# A helical minibinder against a family 13 glycoside hydrolase

Target, a Verrucomicrobiota family 13 glycoside hydrolase, or possibly one domain of it: MNFDVKGYSPLKKKGYELVVKPVNFICIAPQAKQVSLVGDFNGWNPEANPMQRRPDGAWMTTVELKHGHHRYLFLVDGQPQLDPRAQGVARNEKNERVSLVSVS

Starting minibinder, 75 residues: SRQEREDDSFLDFLVDYALEAKKLIRAYLADPGAYSEEEQAELEQMRYQREQIVRWLRRHYPEFLERKGYEKKLQ

The site centred on a hydrophobic patch formed by target W44, P46, L73, L75 and P80, which binder F10, F13 and L14 covered from helix 1 and W56 from helix 2. Around it, helix 1 met target K94 and E96, while helix 2 followed the loop carrying target N42, N45 and E47. Both helices also reached the target's N-terminal segment.

All structures and outcomes here come from a predictive model, and real binding may differ. Each mutant was made from, and compared with, the running best, initially the starting design.

## The rim of the site

The Q52L mutant ranked far worse. Binder Q52, in helix 2, had hydrogen-bonded to target N45, and with leucine there the binder could not be placed reliably. A bulky nonpolar group probably suited this polar loop poorly.

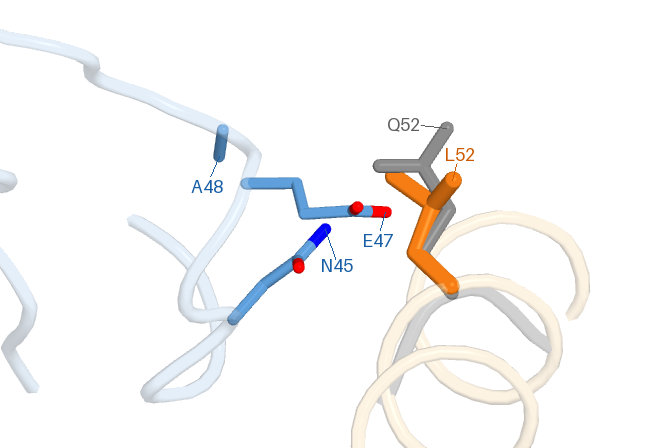
Q52L overlaid on the earlier pose near target N45, E47 and A48, with the old side chain gray, the new one orange and target residues blue. Throughout, dashed lines are the polar contacts of just the one model drawn; the text counts only contacts that most of the models share.

L43V, also in helix 2, was predicted to impair binding. The leucine had rested against target F3, whereas the mutant's pose was uncertain. Valine is shorter and less favorable in a helix, and either property could have mattered.

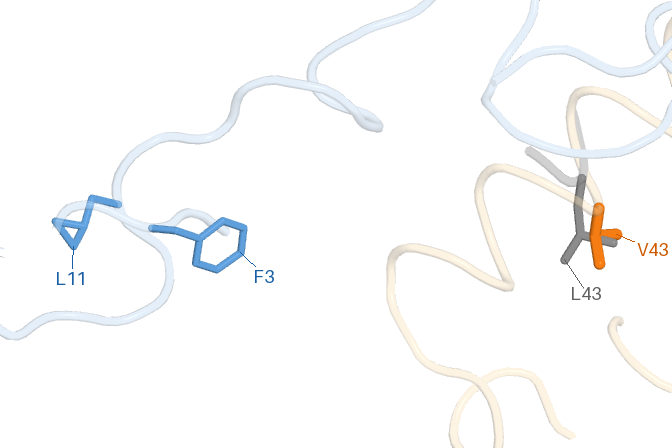
L43V beside target F3 and L11.

With D16E in helix 1, predicted binding was essentially unchanged. Both acids formed a salt bridge with target K94, whose flexible side chain presumably accommodated the extra methylene. Elsewhere, binder Q52 gained packing against target N45, and binder E42 left target L11. The mutation was not kept.

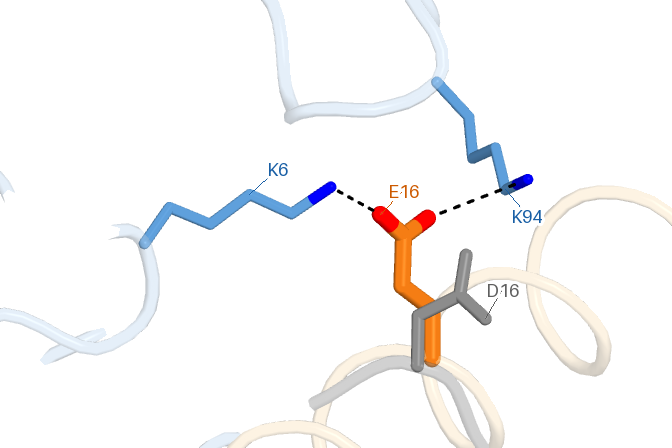
D16E with target K6 and K94.

The modelled interaction got weaker with L24M. This helix 1 leucine had lain against target F3 and V5, and methionine gave no dependable pose. Its longer, more flexible chain may have fitted that surface less well.

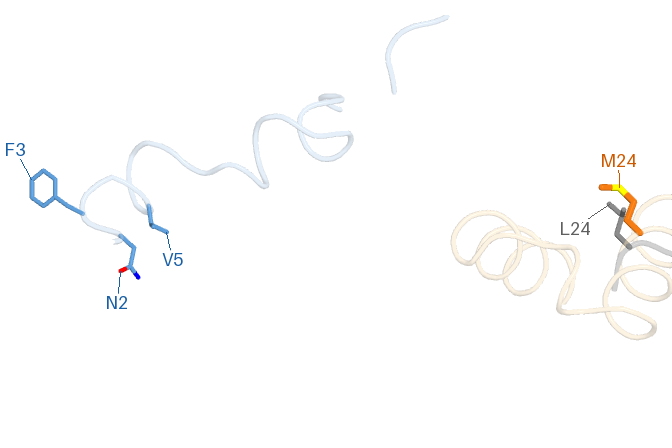
L24M near target N2, F3 and V5.

L24V ranked about level with the running best and was not adopted. Valine only grazed target F3 and V5, so close packing here seemed dispensable. Binder Q52 also traded its hydrogen bond to target N45 for a packing contact.

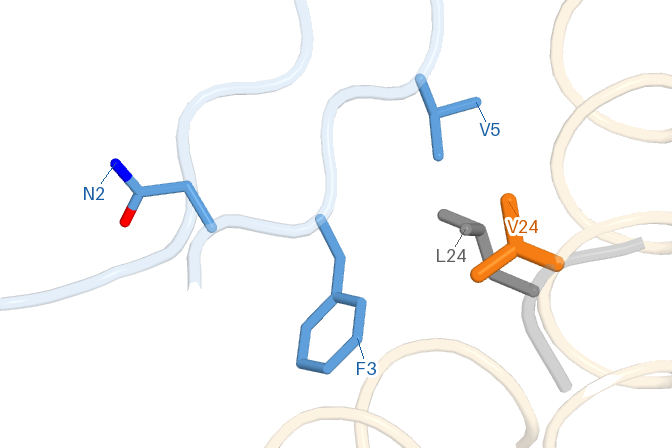
L24V near target N2, F3 and V5.

## The hydrophobic patch and its borders

For D12H+F13E, predicted binding was much weaker. In helix 1, binder D12 had scarcely reached target K94, whereas F13 had packed against target W44 and N92. The mutant had no reliable pose. Replacing an aromatic ring with a charge beside tryptophan was the likelier cause, although neither mutation was tested alone.

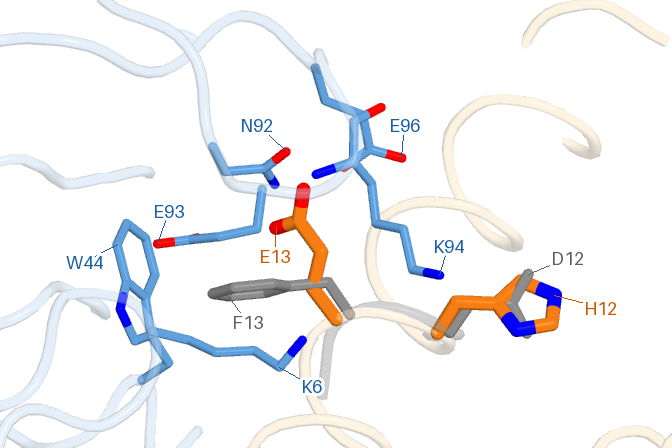
D12H+F13E overlaid on the earlier pose, with target W44, N92, K94 and E96.

E20I+W56Q ranked far worse, and its placement was uncertain. Binder E20 had contacted target V5 and K6, while binder W56 had spanned target P46, E47 and L75. Glutamine lacks the broad indole face suited to covering proline and leucine, but the isoleucine could also have contributed.

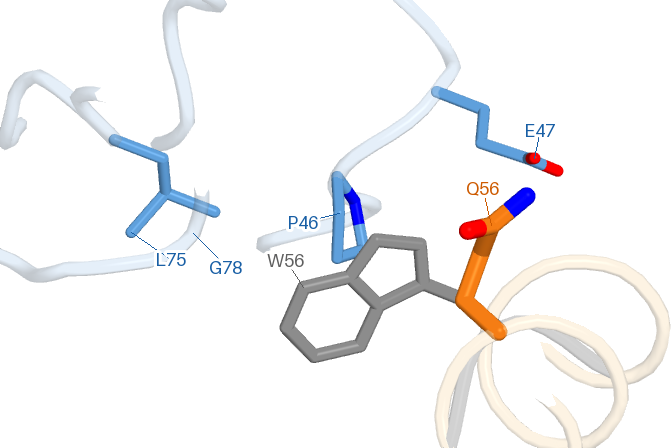
W56Q overlaid on the earlier pose, with target P46, E47, L75 and G78.

F10I was predicted to impair binding severely. The phenylalanine had sat among target L73, L75 and P80, and no trustworthy arrangement emerged without it. Because isoleucine is also hydrophobic, the result suggested that this patch needed the reach and flat shape of the ring.

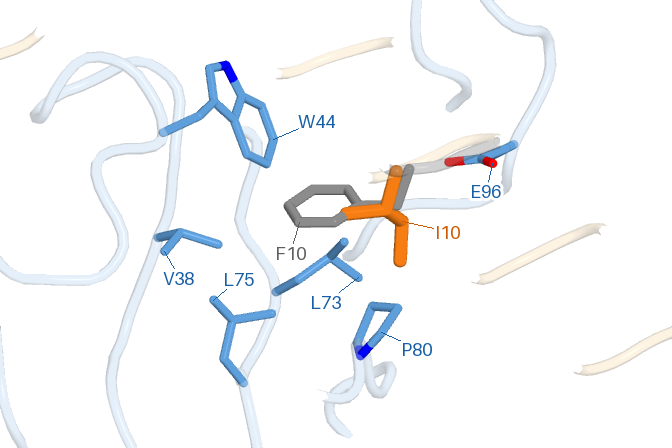
F10I overlaid on the earlier pose, among target V38, W44, L73, L75 and P80.

With E6K+W56M, the modelled interaction got much weaker. Binder E6 had only brushed target E96, and lysine might have complemented that acid, yet the mutant could not be positioned with confidence. Methionine plausibly covered target P46 and L75 less fully than tryptophan, though the two effects were not separated.

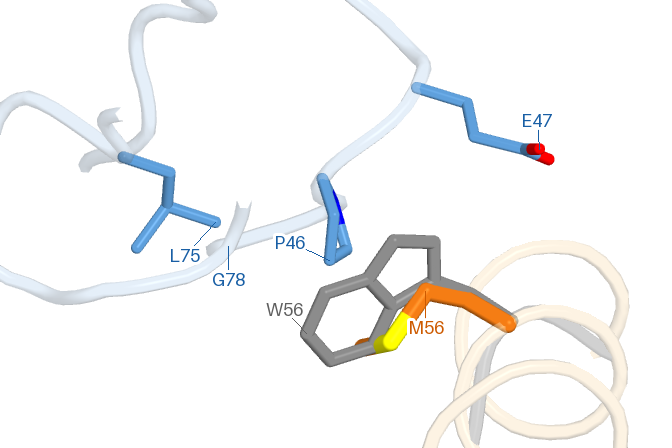
W56M overlaid on the earlier pose, with target P46, E47, L75 and G78.

E6K+Y61T ranked worse, again without a well-defined pose. Binder Y61, in the loop after helix 2, had hydrogen-bonded to the backbone of target G78. Threonine retains a hydroxyl but was probably too short to reach. The charge reversal at binder position 6 remained another possible cause.

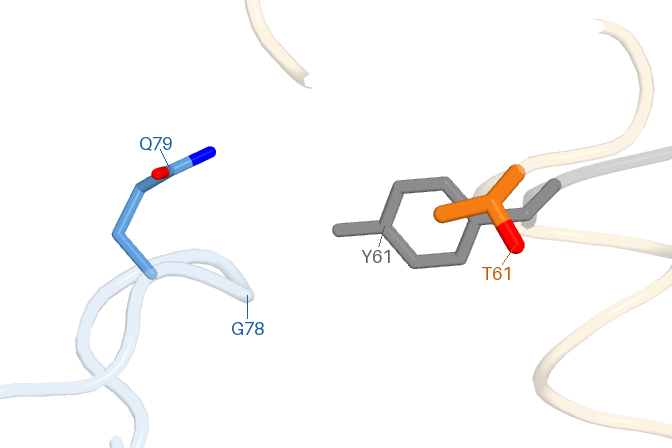
Y61T beside target G78 and Q79.

## The N45 loop and the N-terminal segment of the target

Predicted binding was far weaker for L43F+Q52M. The original residues had met target F3 and N45, respectively, and the mutant's contacts could not be assigned. Like Q52L, it put a sizeable nonpolar chain beside a polar loop, although the larger ring at binder position 43 might also have interfered. The starting design remained the running best.

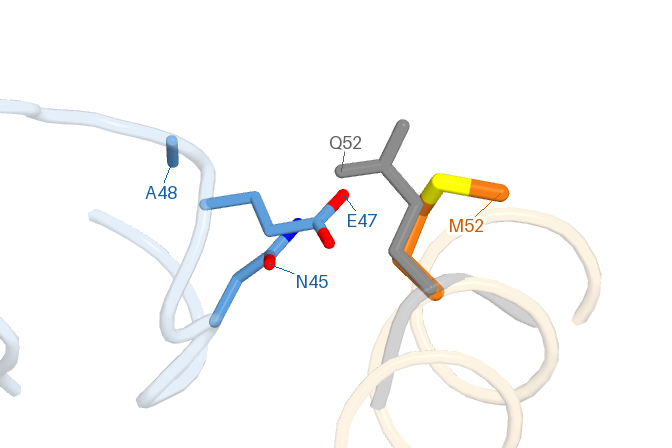
Q52M near target N45, E47 and A48.

Q49N, in helix 2, was predicted to improve binding. Glutamine had touched target N42 and hydrogen-bonded to N45. Asparagine kept the N45 bond and added one to the N42 backbone, suggesting that the shorter chain positioned its amide better. Binder F10, Q52 and W56 gained packing, while S9 lost a hydrogen bond and L14 and E42 lost packing. This mutant became the running best.

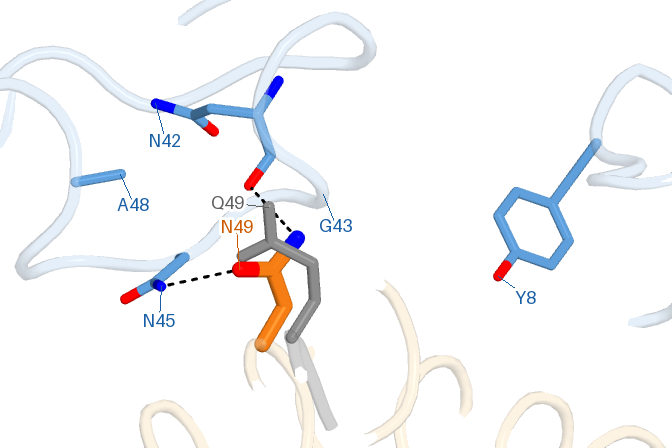
Q49N with target N42, G43 and N45.

E20Q made little difference to the ranking and was not carried forward. The glutamate now only skimmed target V5, whereas glutamine settled against target F3. Binder Y17 meanwhile lost contact with target Y8. A negative charge at binder position 20 seemed unnecessary.

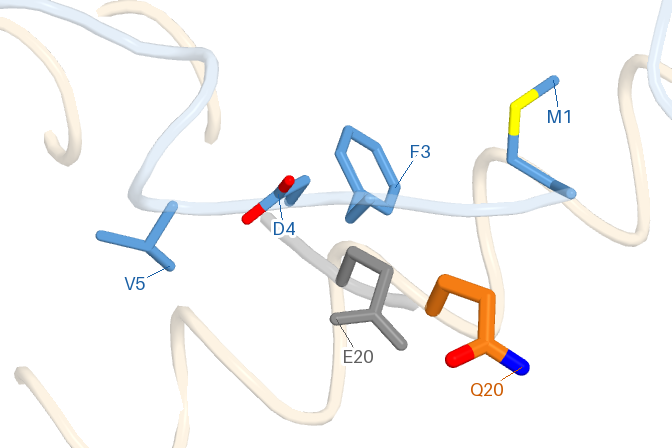
E20Q near target F3, D4 and V5.

D16E+E20I made the modelled interaction much weaker. Binder D16 had paired with target K94 and binder E20 had lain near target V5, but the mutant had no clear pose. Since D16E had been neutral in the starting design, suspicion fell on isoleucine or the combination. The glutamate's slight contact did not explain so large a loss.

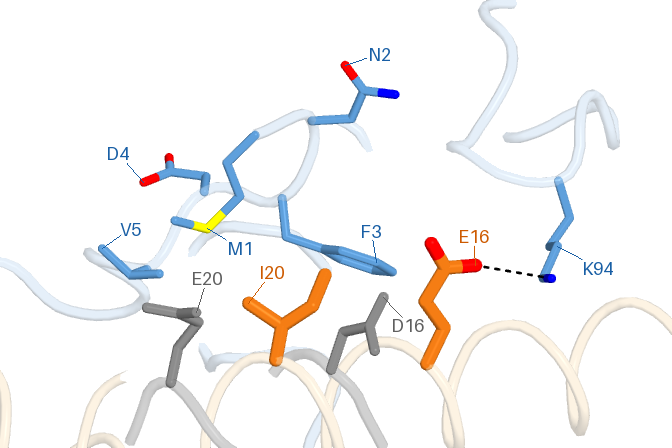
D16E+E20I with target F3, V5 and K94.

## Around target W44 and E47

Y17I, in helix 1, ranked better and was added to the running best. Tyrosine had touched target Y8, G43 and W44, while isoleucine packed against W44 alone. Binder F10 now reached target V38, binder L14 regained target W44, and binder Q52 hydrogen-bonded to target N45. The smaller residue may have let the helix seat more closely, although binder N49 lost its bond to target N42 and binder I53 left target W44.

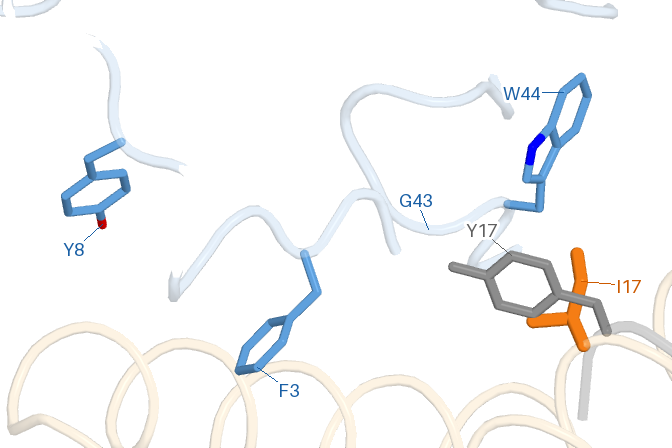
Y17I among target F3, Y8, G43 and W44.

Predicted binding was stronger with D7R+I53Q. Binder D7 had hardly touched target Q79 and P80, whereas arginine lay against P80. Binder Q53 preserved the isoleucine's packing against target N45 and added a hydrogen bond to the G43 backbone, which a hydrocarbon side chain cannot make. Binder Q3, R5 and L14 also gained contacts with target Q79, E96 and P46, respectively. Either mutation could have helped, and both were kept.

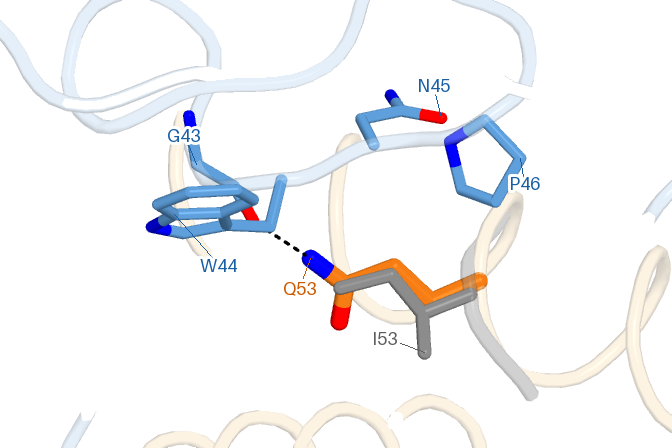
I53Q beside target G43, W44, N45 and P46.

The modelled interaction got stronger with Q52G+H60T, which became the running best. Binder Q52 had bonded to target N45 and packed against N45 and E47, while glycine made only glancing contact. Neither residue at binder position 60 touched the target consistently. Binder N49 recovered its bond to the target N42 backbone, and binder Y61 packed against target G78. Removing bulk may have let helix 2 settle against the loop, consistent with the results for leucine and methionine at position 52, but an indirect effect of H60T could not be excluded.

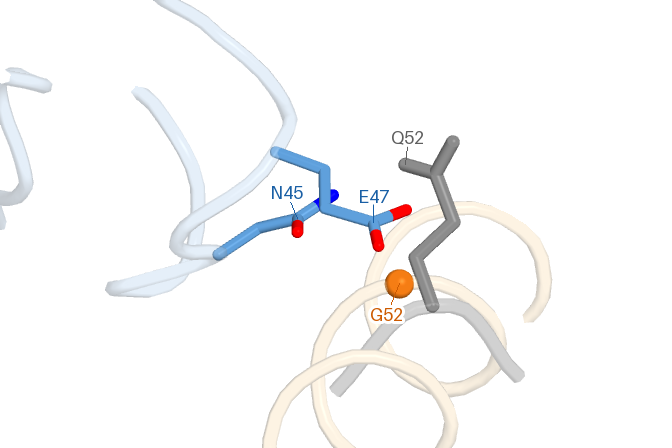
Q52G near target N45 and E47.

## The start of helix 1

Q3M left predicted binding about the same and was not retained. The hydrogen bond to target Q79 came from the binder's backbone and survived the substitution. Methionine added packing against Q79 without evident benefit.

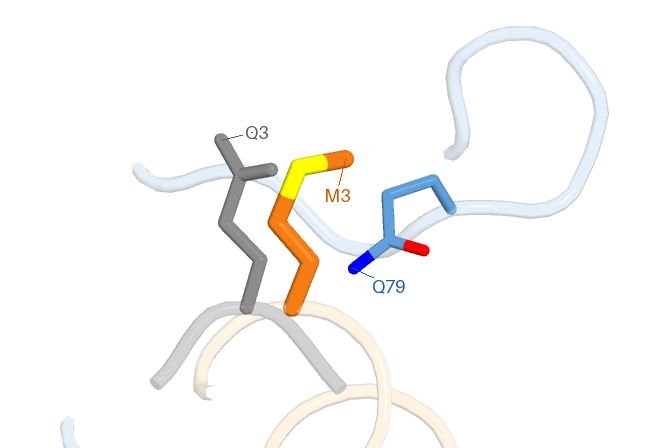
Q3M beside target Q79.

## The interface as a whole

The best design carried D7R+Y17I+Q49N+Q52G+I53Q+H60T. It ranked far better than the start, and its interface was predicted with confidence.

Final sequence: SRQERERDSFLDFLVDIALEAKKLIRAYLADPGAYSEEEQAELEQMRYNREGQVRWLRRTYPEFLERKGYEKKLQ

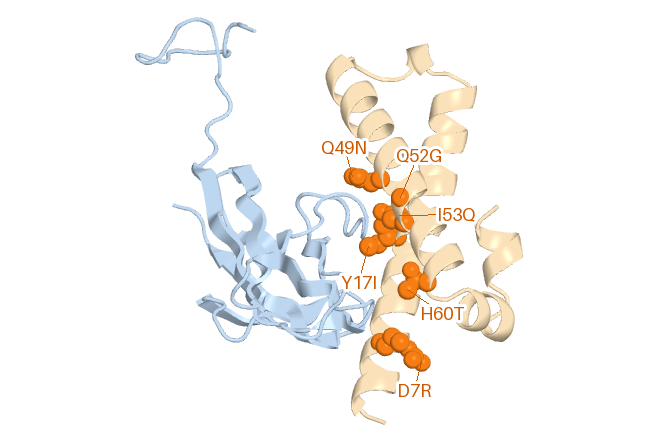
The final complex, with the target pale blue, the binder pale orange and side chains that differ from the start as orange spheres.

The predictions favored large aromatic residues over the target's hydrophobic patch: binder F10 against target V38, L73, L75 and P80, binder F13 against target W44, and binder W56 across target P46 and L75. The evidence was most direct for F10, since the others changed only in pairs. Beside these rings, aliphatic L14 and I17 of the binder covered target W44.

Along the target's N42 to N45 loop, the favored arrangement used binder amides N49 and Q53 to hydrogen-bond to the backbone, with glycine at position 52. At the rim, the best design paired binder R5 with target E96, binder D16 with target K94, and binder R55 and R59 with target E47. Binder R7 lay against target P80, and binder Y61 reached the backbone of target G78.

The predictions argued against replacing the central rings, placing bulky nonpolar residues at binder position 52, or introducing V43 or M24. Isoleucine at binder position 20, lysine at 6 and threonine at 61 were also suspect, though seen only in double mutants. Overall, they favored aromatic cover at the centre, amides of suitable length along the loop and complementary charges at the edge.